Q: The target is Immunity protein 8 from Psychrobacter: MSIQYISFEDHQSFDGFEFRGGDYFDLNVNLTLGDEKGGDNFYFYITNDYDSSCDEIVIEDYEIYFRKKGVFVMKCFDKQILLDFIKSLIKDKGNNQNPSEVSTDLSEYFHWEFDNYVPYKD

The starting minibinder is: SIEEARKRRGKVAKKLDKLFHKALKSENPVEIVEEIFKIASKELPLTEIAVKNVEKLIEELKTASPEEAKEIIEEIAHSIIGRKPQ

Computed backbone of the complex, before any changes:
């Protein structure tokens, strides 16, 4: 499972996204994870409003904190550091041998398109 | 099941590939992309965020250059079918 597509607020591509930040940010990040035949869509928010009482390191070498599903904290925005962190998180938390369960495992960290899947109401 | 939802998305994606390619070749892709979005909204359980994202991308497409239009259409495809058009 790898990153097939990543974009930021208002669907700005990774290469085209230029962070113009001040003291505060709260950015939407969109991901397609899978392979060239297709993948699952995930999203999360990255912000800089760090709270030491609830924000925890989840990958040791990164200064990116996990607050709750769909919310990460990065004190200073850096697009490449964020990308490298996402790759490491997927490798560490998305290593299920059953490919159909990898997205479920990653849904503990990212909002997943199938989080609330309900096929029909009768 | 989620597996059935992925399978359904794969079938719908194959139907939409023709329309996506038509949009990529069109000088006026907006109508084609709006048709794609209408079909996807009926046949796929699009999330609220996916719907909002696609709506915003369609608005951007209305004023896009040819180079920008290709990128926008491919972003719409990722949002709807989870891949580039094939």
């Amino acid at each position: 499972m790898s990153i097939q597509y990543i974009s930021f607020e208002d669907h700005q591509s990774f290469d085209g996204f230029e962070f113009r930040g001040g003291d505060y940010f709260d950015l939407n990040v969109n991901l397609t994870l899978g392979d060239e035949k297709g993948g699952d869509n995930f999203y999360f928010y990255i912000t800089n409003d760090y709270d030491s009482s609830c924000d925890e390191i989840v990958i040791e070498d990164y200064e990116i904190y996990f607050r709750k599903k769909g919310v990460f904290v990065m004190k200073c925005f850096d697009k490449q550091i964020l990308l490298d962190f996402i790759k490491s998180l997927i490798k560490d938390k998305g290593n299920n041998q059953n490919p159909s369960e990898v997205s479920t495992d990653l849904s503990e960290y990212f909002h997943w398109e199938f989080d609330n899947y309900v096929p029909y109401k009768d | 099941s989620i597996e059935e939802a992925r399978k359904r998305r794969g079938k719908v994606a194959k139907k939409l590939d023709k329309l996506f390619h038509k949009a990529l070749k069109s000088e006026n892709p907006v109508e084609i992309v709006e048709e794609i979005f209408k079909i996807a909204s009926k046949e796929l359980p699009l999330t609220e965020i996916a719907v909002k994202n696609v709506e915003k991308l369609i608005e951007e497409l209305k004023t896009a250059s040819p180079e920008e239009a290709k990128e926008i259409i491919e972003e719409i495809a990722h949002s709807i079918i989870g891949r580039k058009p094939q």

A: All structures and binding effects here are computed predictions, not measurements.

Q: What happens with H78→F + S79→T, in the binder's fourth helix?

A: The start has no reliable placement, so there are no earlier contacts to compare. The modelled interaction gets much stronger, making this variant the incumbent. F78 rests against target Q4, Y5 and T32, and both new residues hydrogen-bond through their backbones to target N41. Phenylalanine plausibly suits this patch better than the more polar histidine, though the mutations are not separated here.

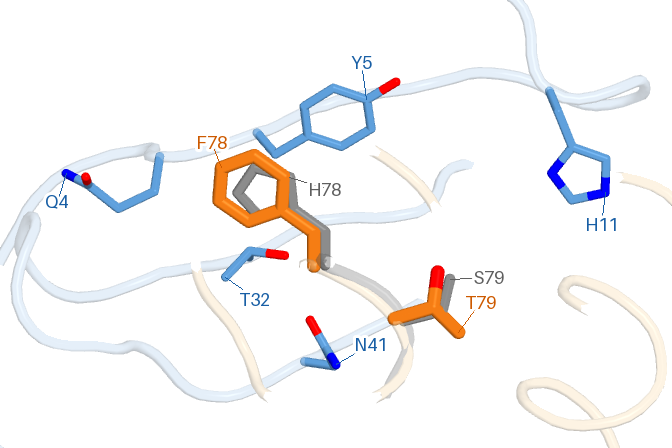
H78→F + S79→T near target Q4, Y5, T32 and N41, with old side chains gray, new ones orange and target residues blue. Here and below, any dashes link polar atoms that lie close in one sampled model; only those that persist from model to model count as bonds in the text.

Q: How about E75→Y + G82→Y?

A: E75, in helix 4, hydrogen-bonds to target Y5, S7 and H11, while loop residue G82 pairs backbone to backbone with target G39. The variant scores far below the incumbent and cannot be placed reliably. Tyrosine may disrupt the glutamate's bonds, crowd the glycine's close approach, or both.

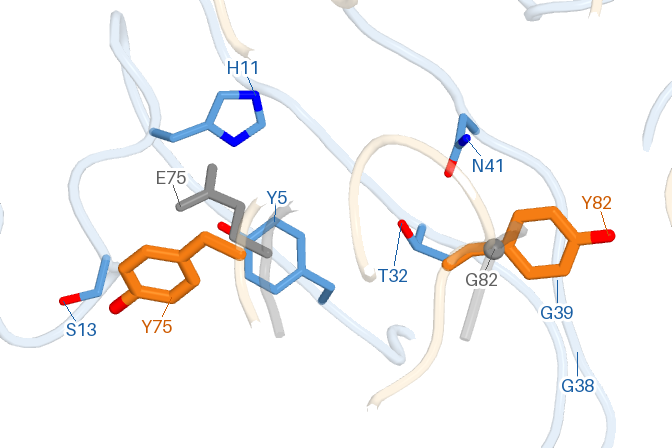
E75→Y + G82→Y with target Y5, H11, G38 and G39.

Q: What does R6→H do in helix 1?

A: R6 forms a salt bridge with target D40 and touches target S100. The modelled interaction gets much weaker. The binder sits differently, with H6 against target W112 and F114, probably because a short, mostly neutral histidine cannot replace the charge pair.

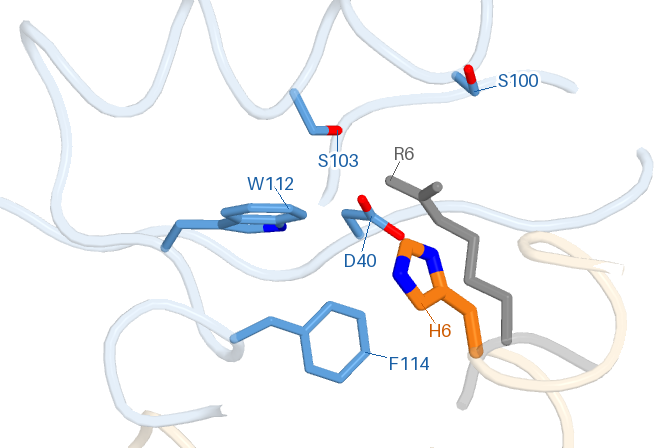
R6→H among target D40, S100, W112 and F114.

Q: And I49→K + F78→H?

A: I49, in helix 3, leans on target Y43, and F78 covers the patch around target Y5. This pair scores far below the incumbent. In an altered pose, K49 has no stable partner and H78 meets target Y43. Making two hydrophobic contacts polar is the likely cost.

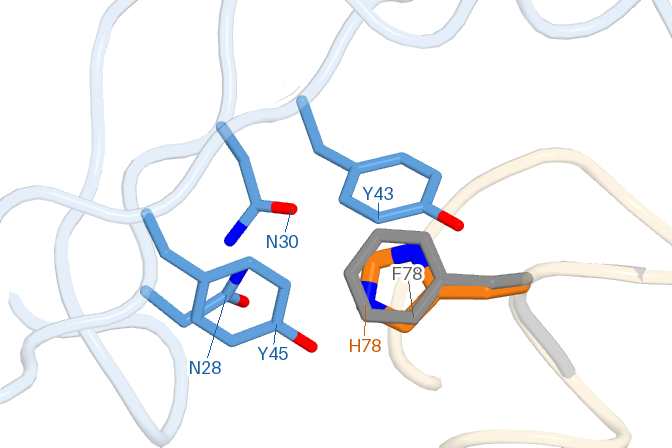
F78→H near target N30 and Y43, with the old binder superimposed on the new pose.

Q: What about E4→D + I49→V, which shortens two side chains?

A: E4, in helix 1, has no lasting target contact, whereas I49 touches target Y43. The modelled interaction becomes far weaker. The pose changes, and neither new residue holds a contact. Valine may be too short to reach the tyrosine, though the aspartate could also contribute.

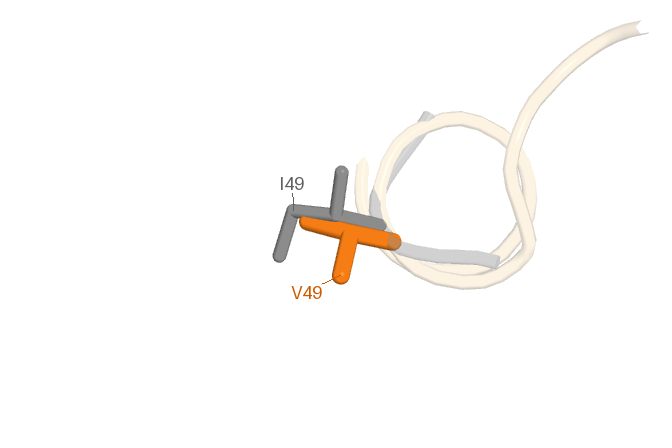
I49→V, with the old binder overlaid on the new pose and no target residue near enough to draw.

Q: How does F78→I fare?

A: It replaces the ring lying against target Q4, Y5 and T32, and scores below the incumbent. I78 keeps the backbone bond to target N41 but, of those three, touches only Y5. Other contacts shift too, and binder E75 loses its bond to target S7. A broad ring seems to cover this patch better than a branched chain.

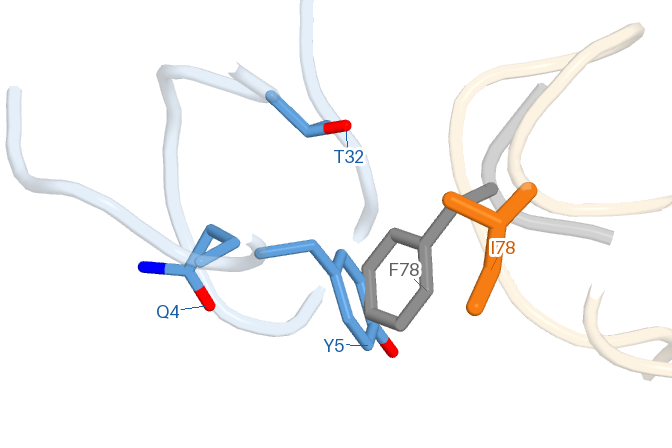
F78→I beside target Q4, Y5 and T32.

Q: And I49→F, at the contact with target Y43?

A: The modelled interaction gets stronger, and F49 is carried forward. It retains target Y43 and adds target N30, suggesting that the larger, flat side chain spans more of the strand surface.

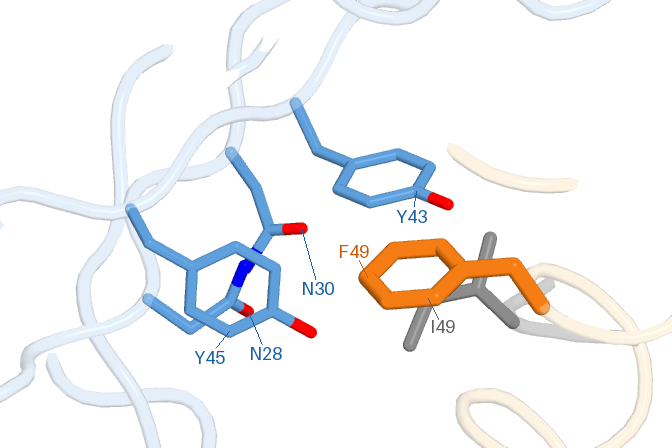
I49→F with target N28, N30, Y43 and Y45.

Q: What comes of R6→S, at the salt bridge to target D40?

A: It scores far below the incumbent, with no dependable pose. As with histidine, the probable cause is losing arginine's reach and positive charge.

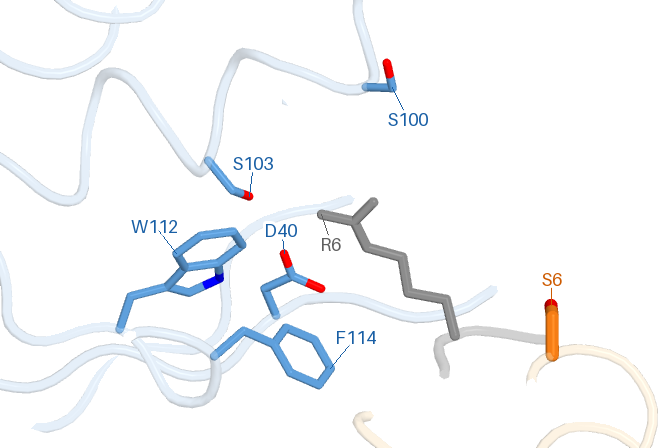
R6→S, overlaid on the earlier pose, near target D40 and S100.

Q: What about P45→K + T47→A, in the loop before helix 3?

A: P45 has no regular partner, and T47 touches target E113. The variant scores above the incumbent and replaces it. K45 hydrogen-bonds to the backbones of target V118 and P119, lies against target Y120 and bonds to it through its own backbone. A47 still touches target E113. Binder R8 gains target Y120, while F49 trades target N30 for N41 and F42. Lysine's reach and hydrogen-bond donors, which proline lacks, may explain the gain, but alanine could share the credit.

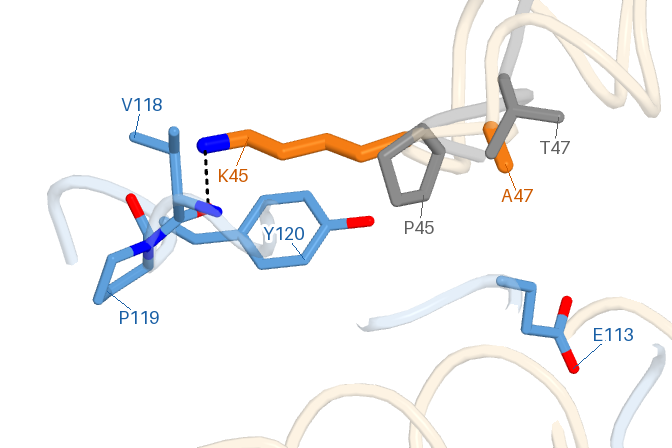
P45→K + T47→A beside target E113, V118, P119 and Y120.

Q: How does A47→T + F78→H compare?

A: These positions touch target E113 and the target Y5 patch, respectively. The modelled interaction gets much weaker. T47 moves to target N116 and Y117, H78 moves to target Y43, and K45 loses its bonds to target V118 and P119. Histidine at 78 again accompanies a displaced binder, making it the likelier cause.

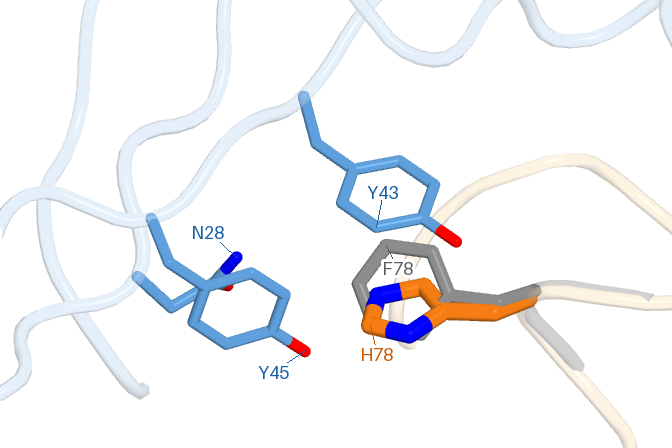
F78→H near target N28, Y43 and Y45, with the old binder overlaid on the new pose.

Q: And F49→I + E75→Y?

A: F49 lies across target N41, F42, Y43 and E113, and E75 bonds to target Y5, S7 and H11. The result scores far below the incumbent. I49 reaches only target Y43, while Y75 touches target Y5 and H11 without hydrogen bonds. Both the reduced coverage and the missing bonds probably matter.

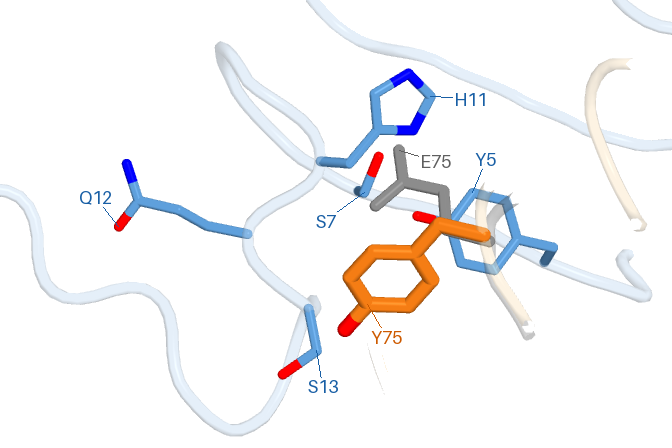
E75→Y beside target Y5, S7 and H11.

Q: What happens with R9→N + N53→Y?

A: R9, in helix 1, forms salt bridges with target D40 and E113 and bonds to the backbone of target G39. N53, in helix 3, bonds to target N30 and touches target H11. The modelled interaction is much weaker, and placement becomes uncertain. Lost charge pairing or added bulk could each be responsible.

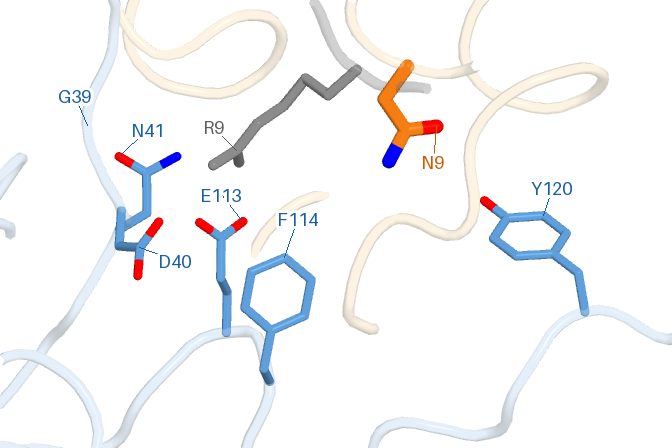
R9→N, superimposed on the earlier pose, with target G39, D40 and E113.

Q: What does A5→E do?

A: A5, in helix 1, nestles against target F114 and Y117. Glutamate scores far below it, leaving no trustworthy pose. A larger, charged group presumably fits poorly against those aromatic rings.

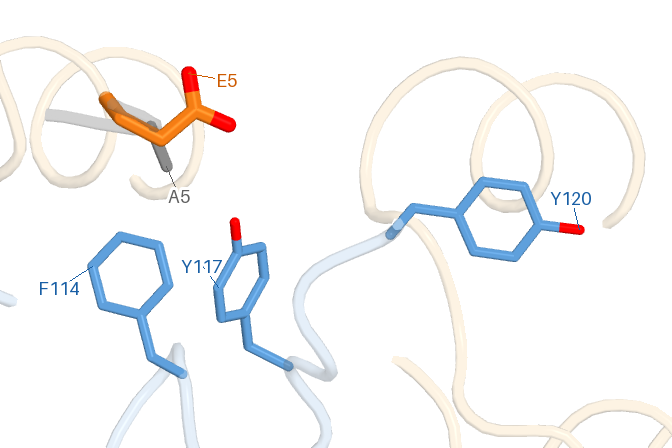
A5→E near target F114, Y117 and Y120.

Q: How about R9→N + K56→T?

A: R9 pairs with target D40 and E113, while K56, in helix 3, pairs with target D10 and touches target H11. The modelled interaction gets far weaker, without a reliable arrangement. Both variants containing N9 fare badly, which points toward the arginine without isolating it.

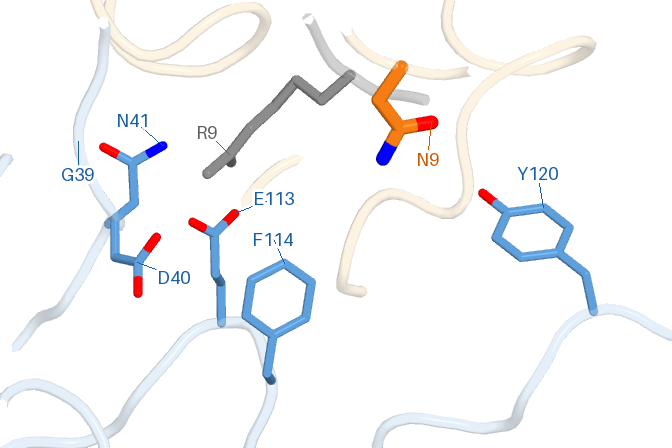
R9→N near target D40, E113 and F114, with the variant placed on the earlier pose.

Q: And R6→N + G82→Y?

A: R6 engages target D40 and S100, and G82 bonds to the backbone of target G39. This scores far below the incumbent, and no convincing pose emerges. Other replacements of R6 suggest that its loss could be enough, so the tyrosine's share is unclear.

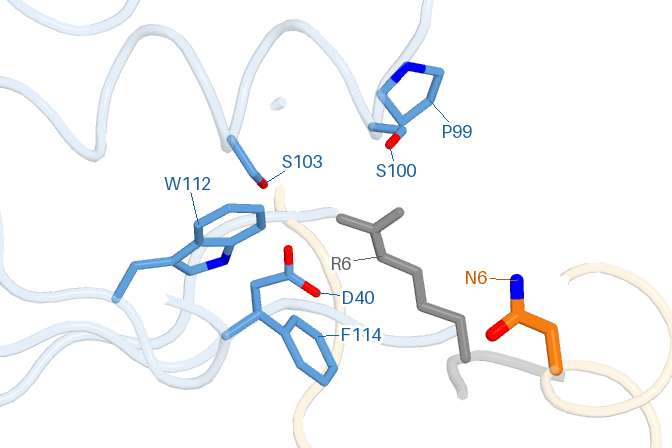
R6→N, overlaid on the earlier pose, beside target D40, S100 and S103.

Q: What about swapping charges in helix 3, with K56→E + E60→K?

A: K56 has its salt bridge to target D10, while E60 only grazes target D10 and H11. The modelled interaction gets stronger, and both mutations are kept. E56 hydrogen-bonds to target H11, K60 bonds to the backbones of target D10 and H11, and both rest against that histidine. These bonds apparently outweigh the lost salt bridge, although neither mutation is tested alone.

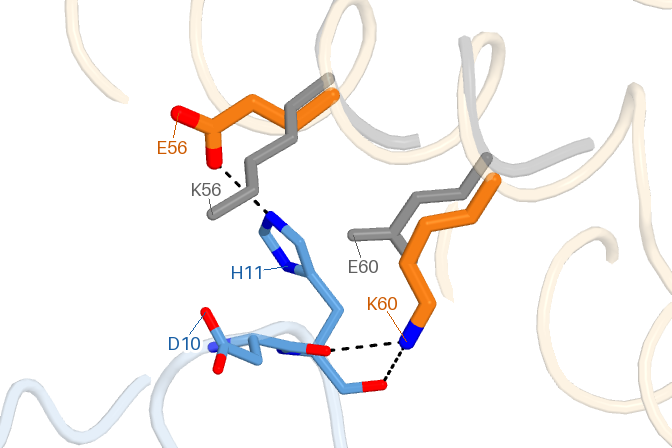
K56→E + E60→K with target D10 and H11.

Q: How does N53→Y + G82→Y fare?

A: N53 contacts target N30 and H11, and G82 pairs with target G39. The variant scores far below the incumbent and has no credible placement. Crowding at either site is plausible, but there are no new contacts to confirm it.

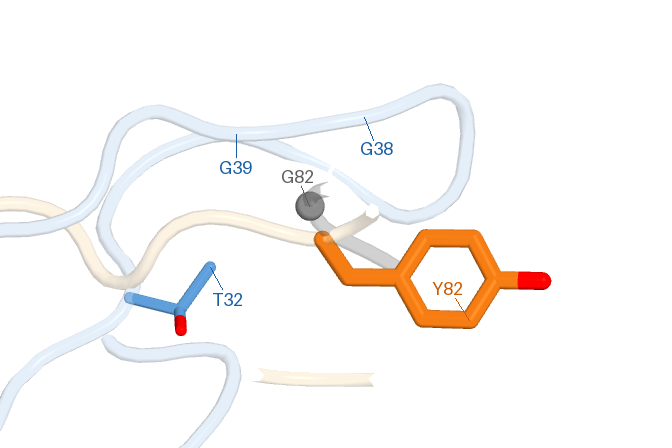
G82→Y, superimposed on the earlier pose, near target T32, G38 and G39.

Q: Which design is best overall?

A: The one carrying P45→K + T47→A + I49→F + K56→E + E60→K + H78→F + S79→T. It scores far above the start, with a confidently predicted interface: SIEEARKRRGKVAKKLDKLFHKALKSENPVEIVEEIFKIASKELKLAEFAVKNVEELIEKLKTASPEEAKEIIEEIAFTIIGRKPQ

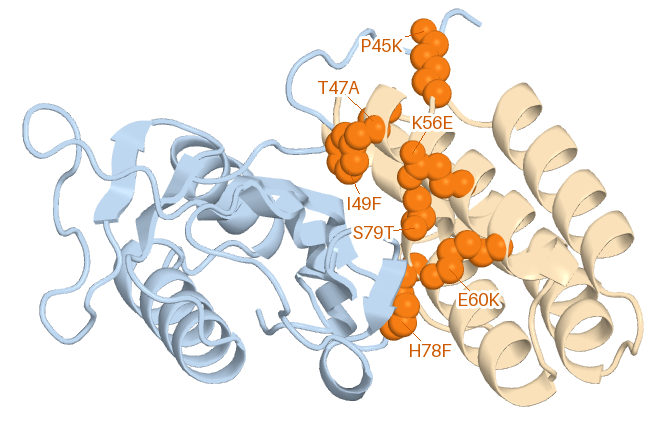
The final complex, with the target pale blue, the binder pale orange and side chains that differ from the start as orange spheres.

Q: What does this target want from a binder?

A: The predictions favor phenylalanines on the target's strands: binder F78 against target Q4, Y5 and T32, and binder F49 around target Y43. Isoleucine scores lower at both. In helix 1, they favor a small A5 against target F114 and Y117, and the long, positive R6 at target D40. Single mutations support all four choices.

With less certainty, since these changed in pairs, they favor binder R9 at target E113, and K45 along the target's V118 to Y120 loop, with A47 nearby. They also favor hydrogen bonds from binder E75 to target Y5 and S7, from N53 to target N30, and from E56 and K60 around target H11, plus glycine at 82 beside target G39.

They disfavor removing the binder's arginines at 6 and 9, placing glutamate at 5, or making 49 and 78 smaller or more polar. Every variant with tyrosine at 53, 75 or 82 also scores far below its incumbent, though always alongside another mutation.